The target is the cobalamin biosynthesis protein CbiX from Gammaproteobacteria, possibly a single domain of it: MKSLLLIAHGSRRELSNQEVRQLTDQLRIQAGTEFKQVSCAFLELAEPSIEAEIDHCVQQGCSELFILPYFLSAGRHVSEDIPQAIARKQADYPDLRVVVLPYLGASPQLVQVLLHQLNDS

The starting binder is a nanobody: QVQLQESGGGLVQAGGSLRLSCAASGNTFGIIYMGWYRQAPGKEREFVAAILSNGFINYADSVKGRFTISRDNAKNTVYLQMNSLKPEDTAVYYCASQFNQYWGQGTQVTVSS

Modelled complex:
């Protein structure tokens, strides 16, 4: 069973966290039926944490977890914090396979997304 | 595709030492995670140790202070130095990579009393 997990930094400003949750709802609608679970988690300042949400996904039957880092640039969070959280949970779940997808800012389609905004009327 | 090959297993008396190696081959660019797991007969596979490319290390409580994991990024090889071996360490030891997407075939470690 496949799960899709969007990871964001988290914010003291709850409106910012709600924007992430709303984006996750749109991902769930459009991701199709191959993902039984589509959720989000936060590095800090908001719930659920990354590790808590990985636990939840496994409890719901996840065997293959796809992680989308919602970051525009590679920093400590993308290069260190997310891999470390995954490694900790894989100690608990040896059979869980994890695919870390490119962070948003590294997407080959990002420039087209930005330019598309110029063409909207 | 990553292929993993373990080596260095064998028979050793309690209190002895062994050094396991796991060499990665194939598409090895950007390997972040390499780990060791073990499985004794009739038991579930359990975590032993893992190392990230940035040097972060995690050990199972049962092996802390006795086992040391290390890696050579130039050779895409991870090592497990096992000291003060106990009969309870007897198992097939498996190497894993890419957050457990790829597994080796295992190497037998047998510790006699």
């Amino acid at each position: 069973m496949k799960s899709l997990l969007l990871i964001a930094h988290g914010s003291r400003r709850e409106l910012s966290n709600q924007e992430v949750r709303q984006l996750t709802d749109q991902l769930r609608i459009q991701a199709g039926t191959e993902f039984k679970q589509v959720s989000c988690a936060f590095l800090e300042l908001a719930e659920p944490s990354i590790e808590a949400e990985i636990d939840h996904c496994v409890q719901q039957g996840c065997s293959e977890l796809f992680i989308l880092p919602y970051f525009l640039s590679a920093g400590r969070h993308v290069s260190e914090d997310i891999p470390q959280a995954i490694a900790r949970k894989q100690a608990d779940y040896p059979d869980l396979r994890v695919v870390v997808l490119p962070y948003l800012g590294a997407s080959p389609q990002l420039v087209q997304v930005l330019l598309h905004q110029l063409n909207d009327s | 595709q990553v292929q993993l090959q373990e080596s260095g297993g064998g028979l050793v008396q309690a209190g002895g030492s062994l050094r396991l190696s796991c060499a990665a081959s194939g598409n090895t660019f950007g390997i972040i995670y390499m780990g060791w797991y073990r499985q004794a007969p009739g038991k579930e596979r359990e975590f032993v140790a893992a190392i990230l490319s940035n040097g972060f290390i995690n050990y199972a409580d049962s092996v802390k202070g006795r086992f040391t994991i290390s890696r050579d990024n130039a050779k895409n090889t991870v090592y497990l130095q096992m000291n003060s071996l106990k009969p309870e360490d007897t198992a097939v030891y498996y190497c894993a990579s890419q957050f457990n997407q790829y597994w080796g075939q295992g190497t037998q470690v047998t510790v006699s009393s």

The site spans a target helix carrying P83, Q84, I86, A87, Q90 and A91, a loop around P94, and a strand from R97 to V100. The binder meets the helix with Y33 in CDR1, L52 and F56 in CDR2, and framework residues Y37 and F47, while its CDR3 also reaches the loop and strand. Numbering is sequential along each chain, not by an antibody scheme.

All structures and binding outcomes here come from a prediction model, and none is measured in the laboratory. Each step alters the baseline, meaning the best design so far.

Step 1. Binder F99, in CDR3, packs against target P83, I86, Q90, V98 and V100, and its backbone hydrogen-bonds to Q90 and V98. What does F99→W do?

Prediction: The substitution greatly weakens binding, and the model cannot place the binder with confidence. Tryptophan is also aromatic, and without a reliable structure the cause is unclear.

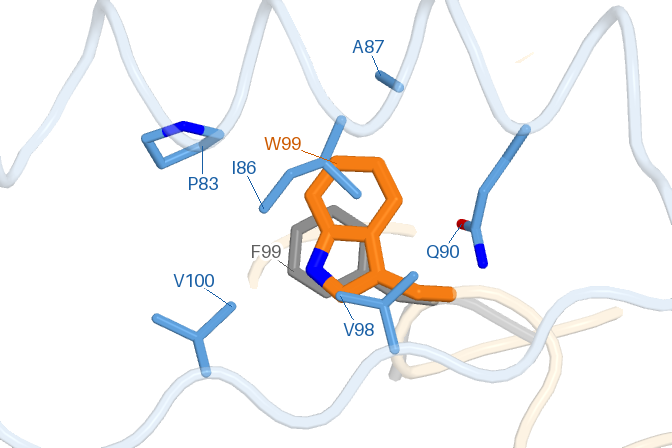
F99→W overlaid on the baseline pose near target P83, I86 and V98, with the old side chain gray, the new one orange and target residues blue. Here and below, any dashes link polar atoms that lie close in one sampled model; the text goes by what most predictions agree on, which may be fewer bonds.

Step 2. In CDR2, binder F56 rests against target Q84. How does F56→L fare?

Prediction: Binding is expected to weaken sharply, with no dependable pose. A flat ring may cover the glutamine side chain better than leucine can.

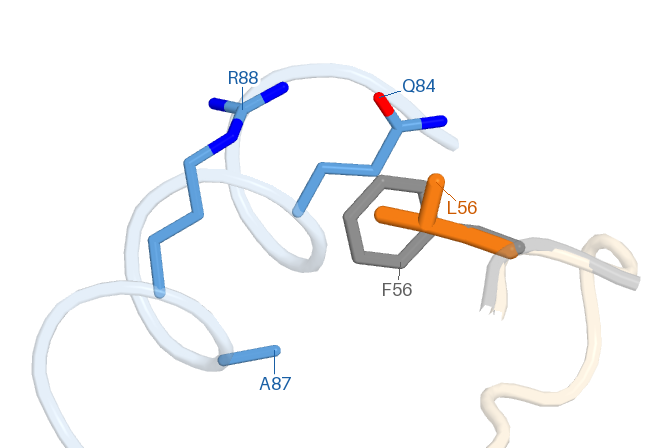
F56→L overlaid on the baseline pose beside target Q84, A87 and R88.

Step 3. Binder F99 lies between the target's helix and strand, while its neighbor N100 touches target Q90 and hydrogen-bonds to the P94 backbone. What follows from F99→Y together with N100→D?

Prediction: The pair weakens binding greatly and leaves the pose uncertain. Either a hydroxyl among nonpolar residues or a new charge near the target backbone could be costly, and this step cannot separate them.

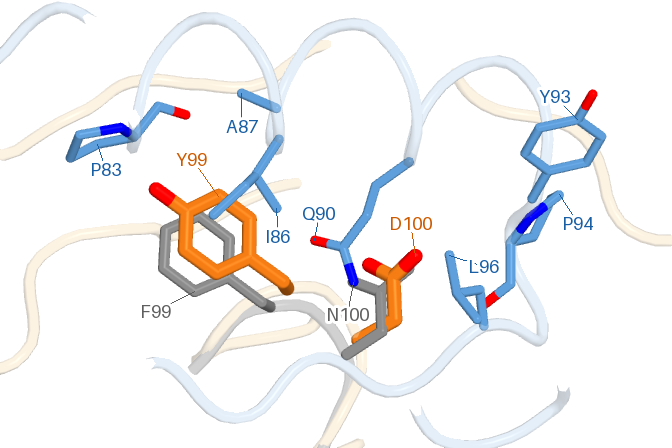
F99→Y and N100→D overlaid on the baseline pose near target I86, Q90 and P94.

Step 4. Binder N58, in CDR2, only grazes target R88 and A91. What is the effect of N58→Q?

Prediction: This substitution strengthens binding and enters the baseline. Q58 packs against target R88, although binder F99 loses its packing and hydrogen bond with target Q90. The extra methylene probably lets the amide reach the long arginine side chain.

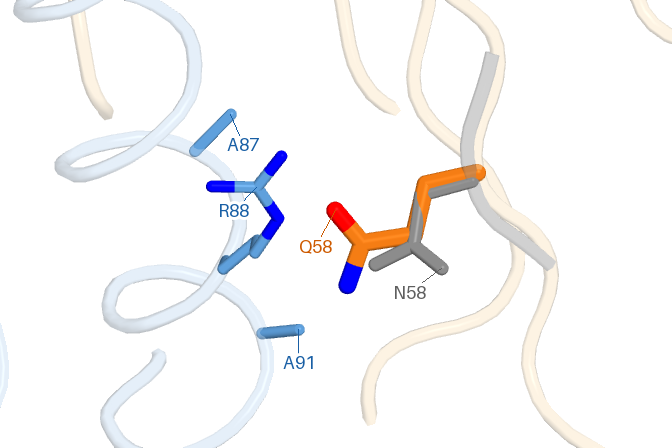
N58→Q beside target A87, R88 and A91.

Step 5. Binder L52, in CDR2, sits against P83 and Q84 on the target helix. What happens with L52→V?

Prediction: Much weaker binding is expected, and no trustworthy pose emerges. Valine is shorter and branches closer to the backbone, so it may fall short of the helix.

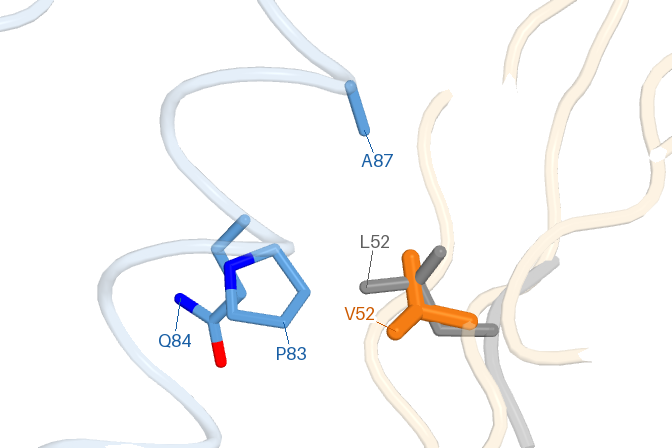
L52→V beside target P83, Q84 and A87.

Step 6. In CDR3, binder Q101 hydrogen-bonds to the backbone of target V98 and packs against target V98 and V99. How does Q101→L compare?

Prediction: It weakens binding severely, leaving the binder's placement in doubt. Leucine could suit the valines, but its side chain cannot hydrogen-bond to the strand's edge, which is the likely cost.

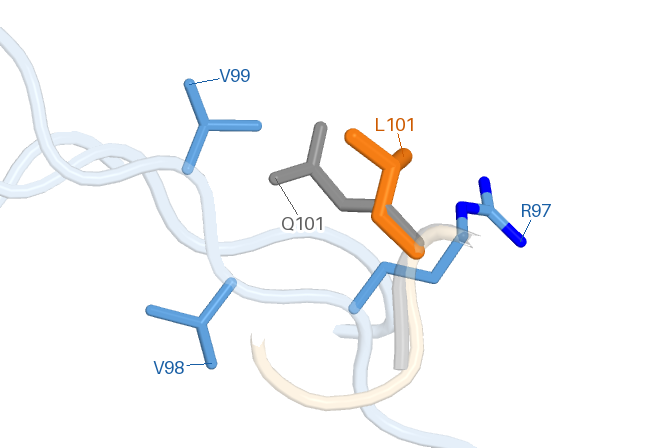
Q101→L overlaid on the baseline pose beside target R97, V98 and V99.

Step 7. Binder F56 still contacts target Q84. What does F56→L do in a baseline that carries Q58?

Prediction: Binding weakens, though less dramatically than in step 2. L56 keeps the Q84 contact, and binder I32, Q58 and Q101 gain packing on target P83, A87 and R97, respectively. These additions do not compensate, which suggests that the ring's broad face matters.

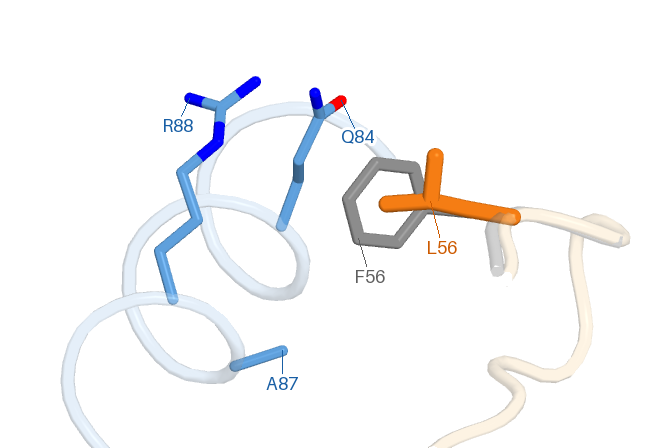
F56→L next to target Q84, A87 and R88.

Step 8. Binder I32, in CDR1, just brushes target P83. What comes of I32→W?

Prediction: The model expects far weaker binding and settles on no reliable pose. A lightly touching position need not have spare room, and the large indole may disturb the fit.

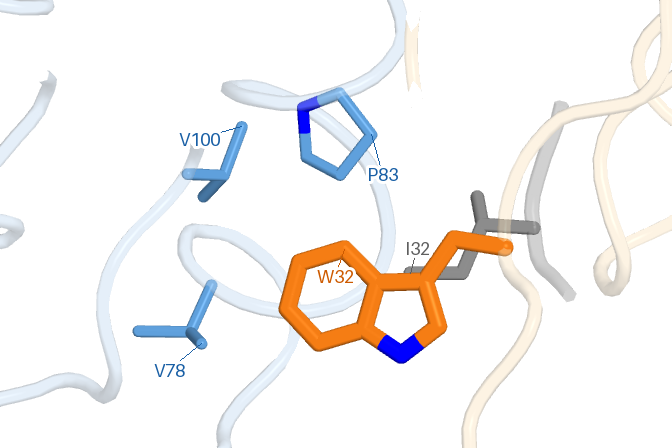
I32→W near target V78, P83 and V100.

Step 9. Binder N100 touches target Q90 and bonds to the P94 backbone. What does N100→D do alone?

Prediction: On its own it greatly weakens binding, and the pose is unresolved. Aspartate has nearly the same shape as asparagine but cannot donate a side-chain hydrogen bond, and its charge would probably sit poorly near backbone carbonyls. This may also account for step 3, leaving the effect of F99→Y unknown.

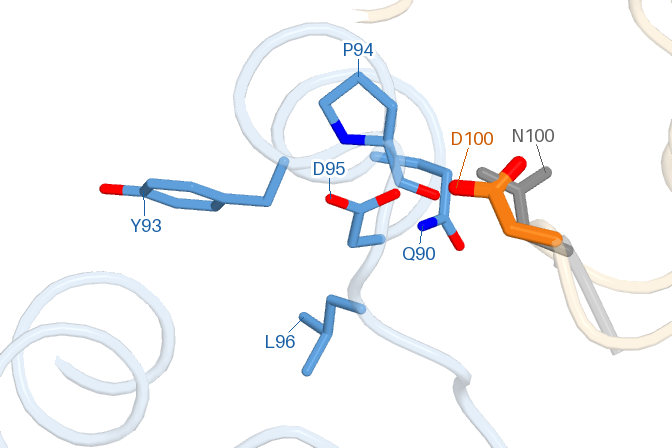
N100→D overlaid on the baseline pose near target Q90, P94 and D95.

Step 10. In CDR2, binder N54 makes only glancing contact with target E80 and Q84. How does N54→K fare?

Prediction: Binding strengthens, and K54 joins Q58 in the baseline. The lysine packs against target E80, and binder I32 now packs on target P83. A long, positively charged side chain plausibly suits the acidic glutamate, although the modelled contact is packing rather than a salt bridge.

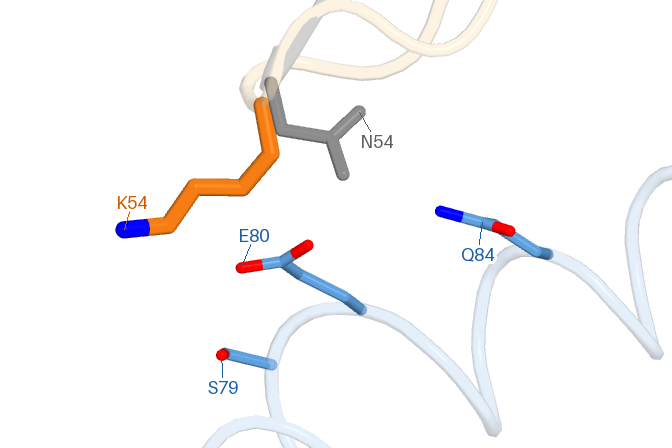
N54→K beside target S79, E80 and Q84.

Step 11. Binder N100 retains its contacts with target Q90 and the P94 backbone. What results from N100→T?

Prediction: Binding is essentially unchanged, so the baseline keeps N100. T100 packs on target Q90, hydrogen-bonds to it through both backbone and side chain, and bonds to the backbones of target P94 and L96. Binder F99 regains packing on Q90 but loses its packing and backbone bond with target V98. The small, neutral donor seems to fit, with gains at the loop offset by losses at the strand.

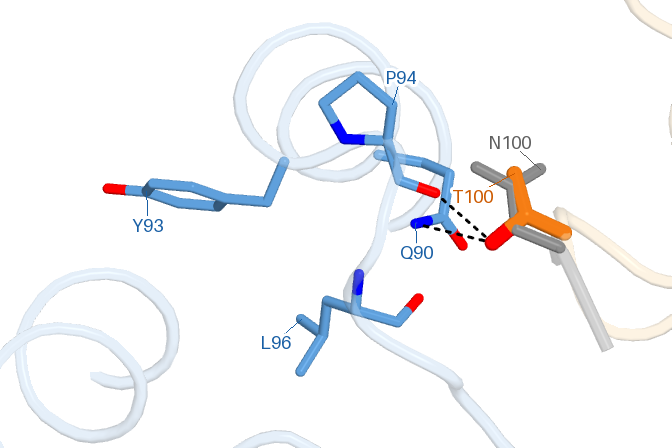
N100→T among target Q90, Y93, P94 and L96.

Step 12. In the current baseline, binder F99 packs against target P83, I86, A87, V98 and V100 and pairs its backbone with that of V98. What does F99→D do?

Prediction: A large loss of binding strength is expected, with no credible pose. Aspartate would put a short, charged group into a hydrophobic pocket, probably leaving it underfilled and the charge without a partner.

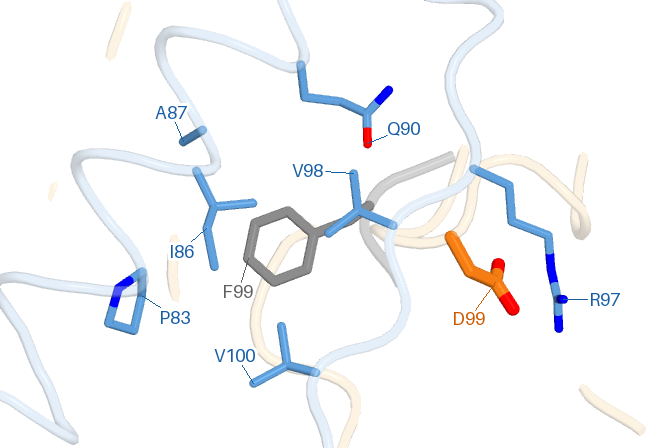
F99→D near target P83, I86, A87, V98 and V100.

Step 13. Binder L52 still packs on target P83 and Q84. What is the effect of L52→T?

Prediction: The substitution weakens binding. T52 loses that packing and only skims target A87, while binder Y33 gains contact with target Q90 and binder F56 with A87. Threonine shares valine's short, branched shape, so both results suggest that leucine's reach is important.

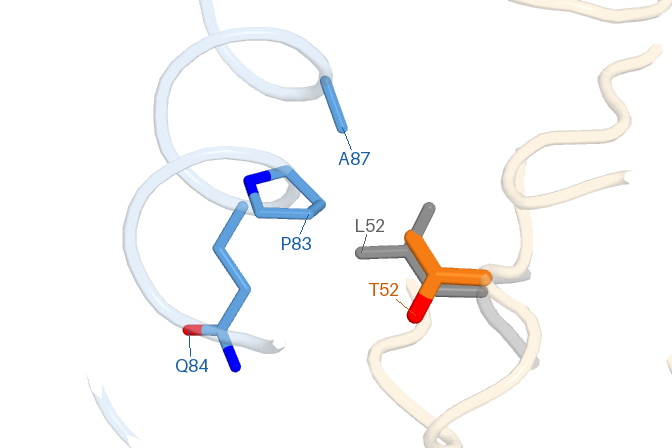
L52→T next to target P83, Q84 and A87.

Step 14. Binder Q58 now touches target A87, R88 and A91 only lightly. What happens with Q58→A?

Prediction: Binding weakens greatly. A58 has no lasting contact with the target, though binder F56 picks up target A87. Such light contacts do not explain so large a drop, but the order of glutamine, asparagine and alanine is consistent with a preference for length.

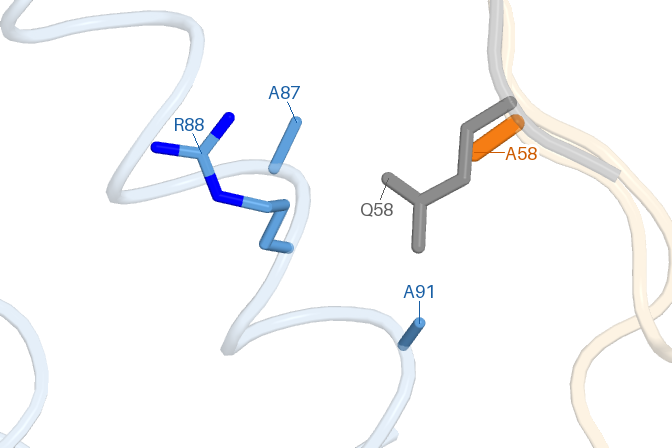
Q58→A beside target A87, R88 and A91.

Step 15. Binder F29, in CDR1, makes no persistent target contact, while binder F99 occupies the pocket lined by target P83, I86, A87, V98 and V100. What do F29→S and F99→W do together?

Prediction: Together they strengthen binding, and both pass into the baseline. S29 also stays clear of the target, and W99 preserves the pocket contacts and the backbone bond to target V98. Binder I32 loses its packing on target P83, and binder Q101 its packing on target V98 and V99.

The indole may fill the pocket more fully, but the contacts do not explain the gain, and neither substitution can take sole credit. Since F99→W alone does badly in step 1, its effect apparently depends on the rest of the binder, which here includes S29, K54 and Q58.

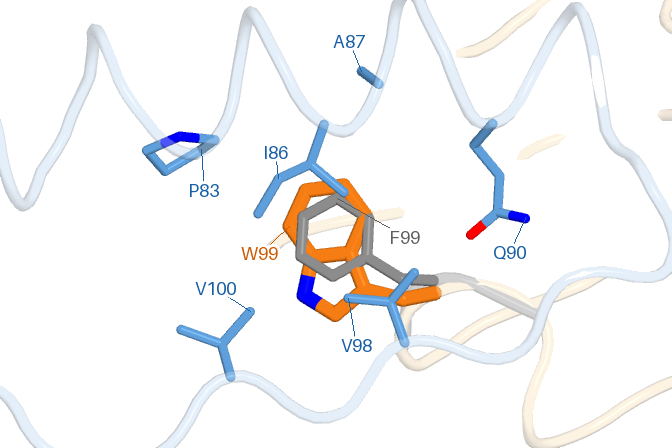
F99→W among target P83, I86, A87, V98 and V100.

Step 16. Binder I32 barely reaches target P83, and binder K54 packs against target E80. How does I32→Y combined with K54→T fare?

Prediction: The combination weakens binding substantially, and the binder shifts position. Y32 hydrogen-bonds to the backbones of target V100 and L101 and packs on target L101 and P102, while T54 has no stable contact. The aromatic ring may pull the binder out of place, or losing the E80 contact may release it; the effects cannot be separated.

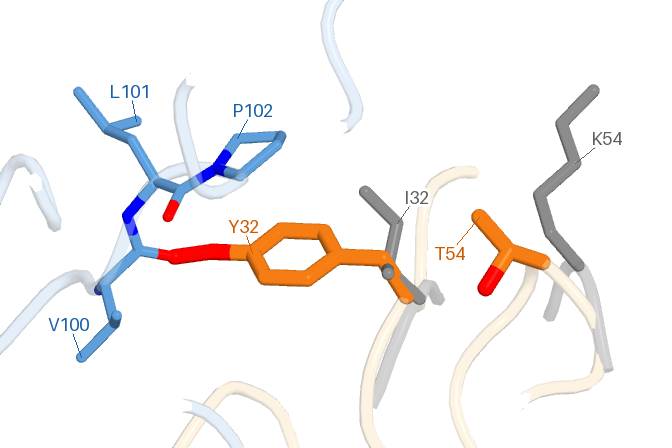
I32→Y and K54→T with target V100, L101 and P102, the old binder overlaid on the new pose.

Step 17. Binder N100 again lies against target Q90 and bonds to the P94 backbone. What does N100→Y do?

Prediction: Far weaker binding is expected, and the pose is no longer dependable. Tyrosine is probably too bulky for a spot that accommodates asparagine or threonine.

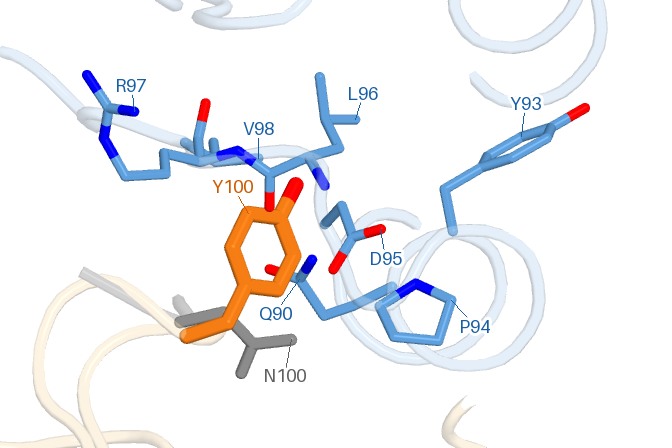
N100→Y overlaid on the baseline pose near target Q90, Y93, P94 and L96.

The best design overall comes from step 15 and carries F29→S, N54→K, N58→Q and F99→W. It has a confidently modelled interface and is predicted to bind far more strongly than the starting nanobody.

Its sequence is: QVQLQESGGGLVQAGGSLRLSCAASGNTSGIIYMGWYRQAPGKEREFVAAILSKGFIQYADSVKGRFTISRDNAKNTVYLQMNSLKPEDTAVYYCASQWNQYWGQGTQVTVSS

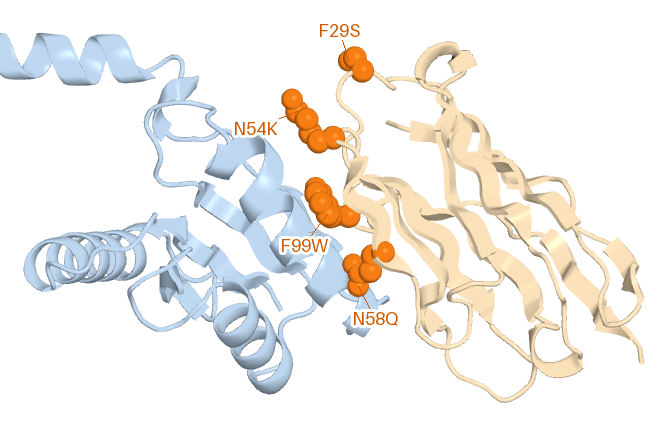
The final complex, with the target pale blue, the binder pale orange and the side chains that differ from the start as orange spheres.

For this target, the predictions favor an aromatic residue at binder position 99, in the hydrophobic pocket between helix and strand, with its backbone paired to target V98. Phenylalanine serves there, while tryptophan is favored only in the design that also has S29, K54 and Q58. Binder position 100 suits a small, neutral hydrogen-bond donor, asparagine or threonine, and position 101 suits glutamine, which bonds to the strand's edge.

Along the target helix, the predictions favor binder L52 against P83 and Q84, aromatic F56 against Q84, positively charged K54 at E80, and the long, polar Q58 near R88. Binder Y33, Y37 and F47 support the interface around target A87, Q90, A91 and P94, although no step tests them.

The modelled results argue against aspartate at binder positions 99 or 100, tyrosine at 100, leucine at 56 or 101, and shorter side chains at 52 or 58. Large aromatics at 32 also look unfavorable, though only tryptophan is tested alone.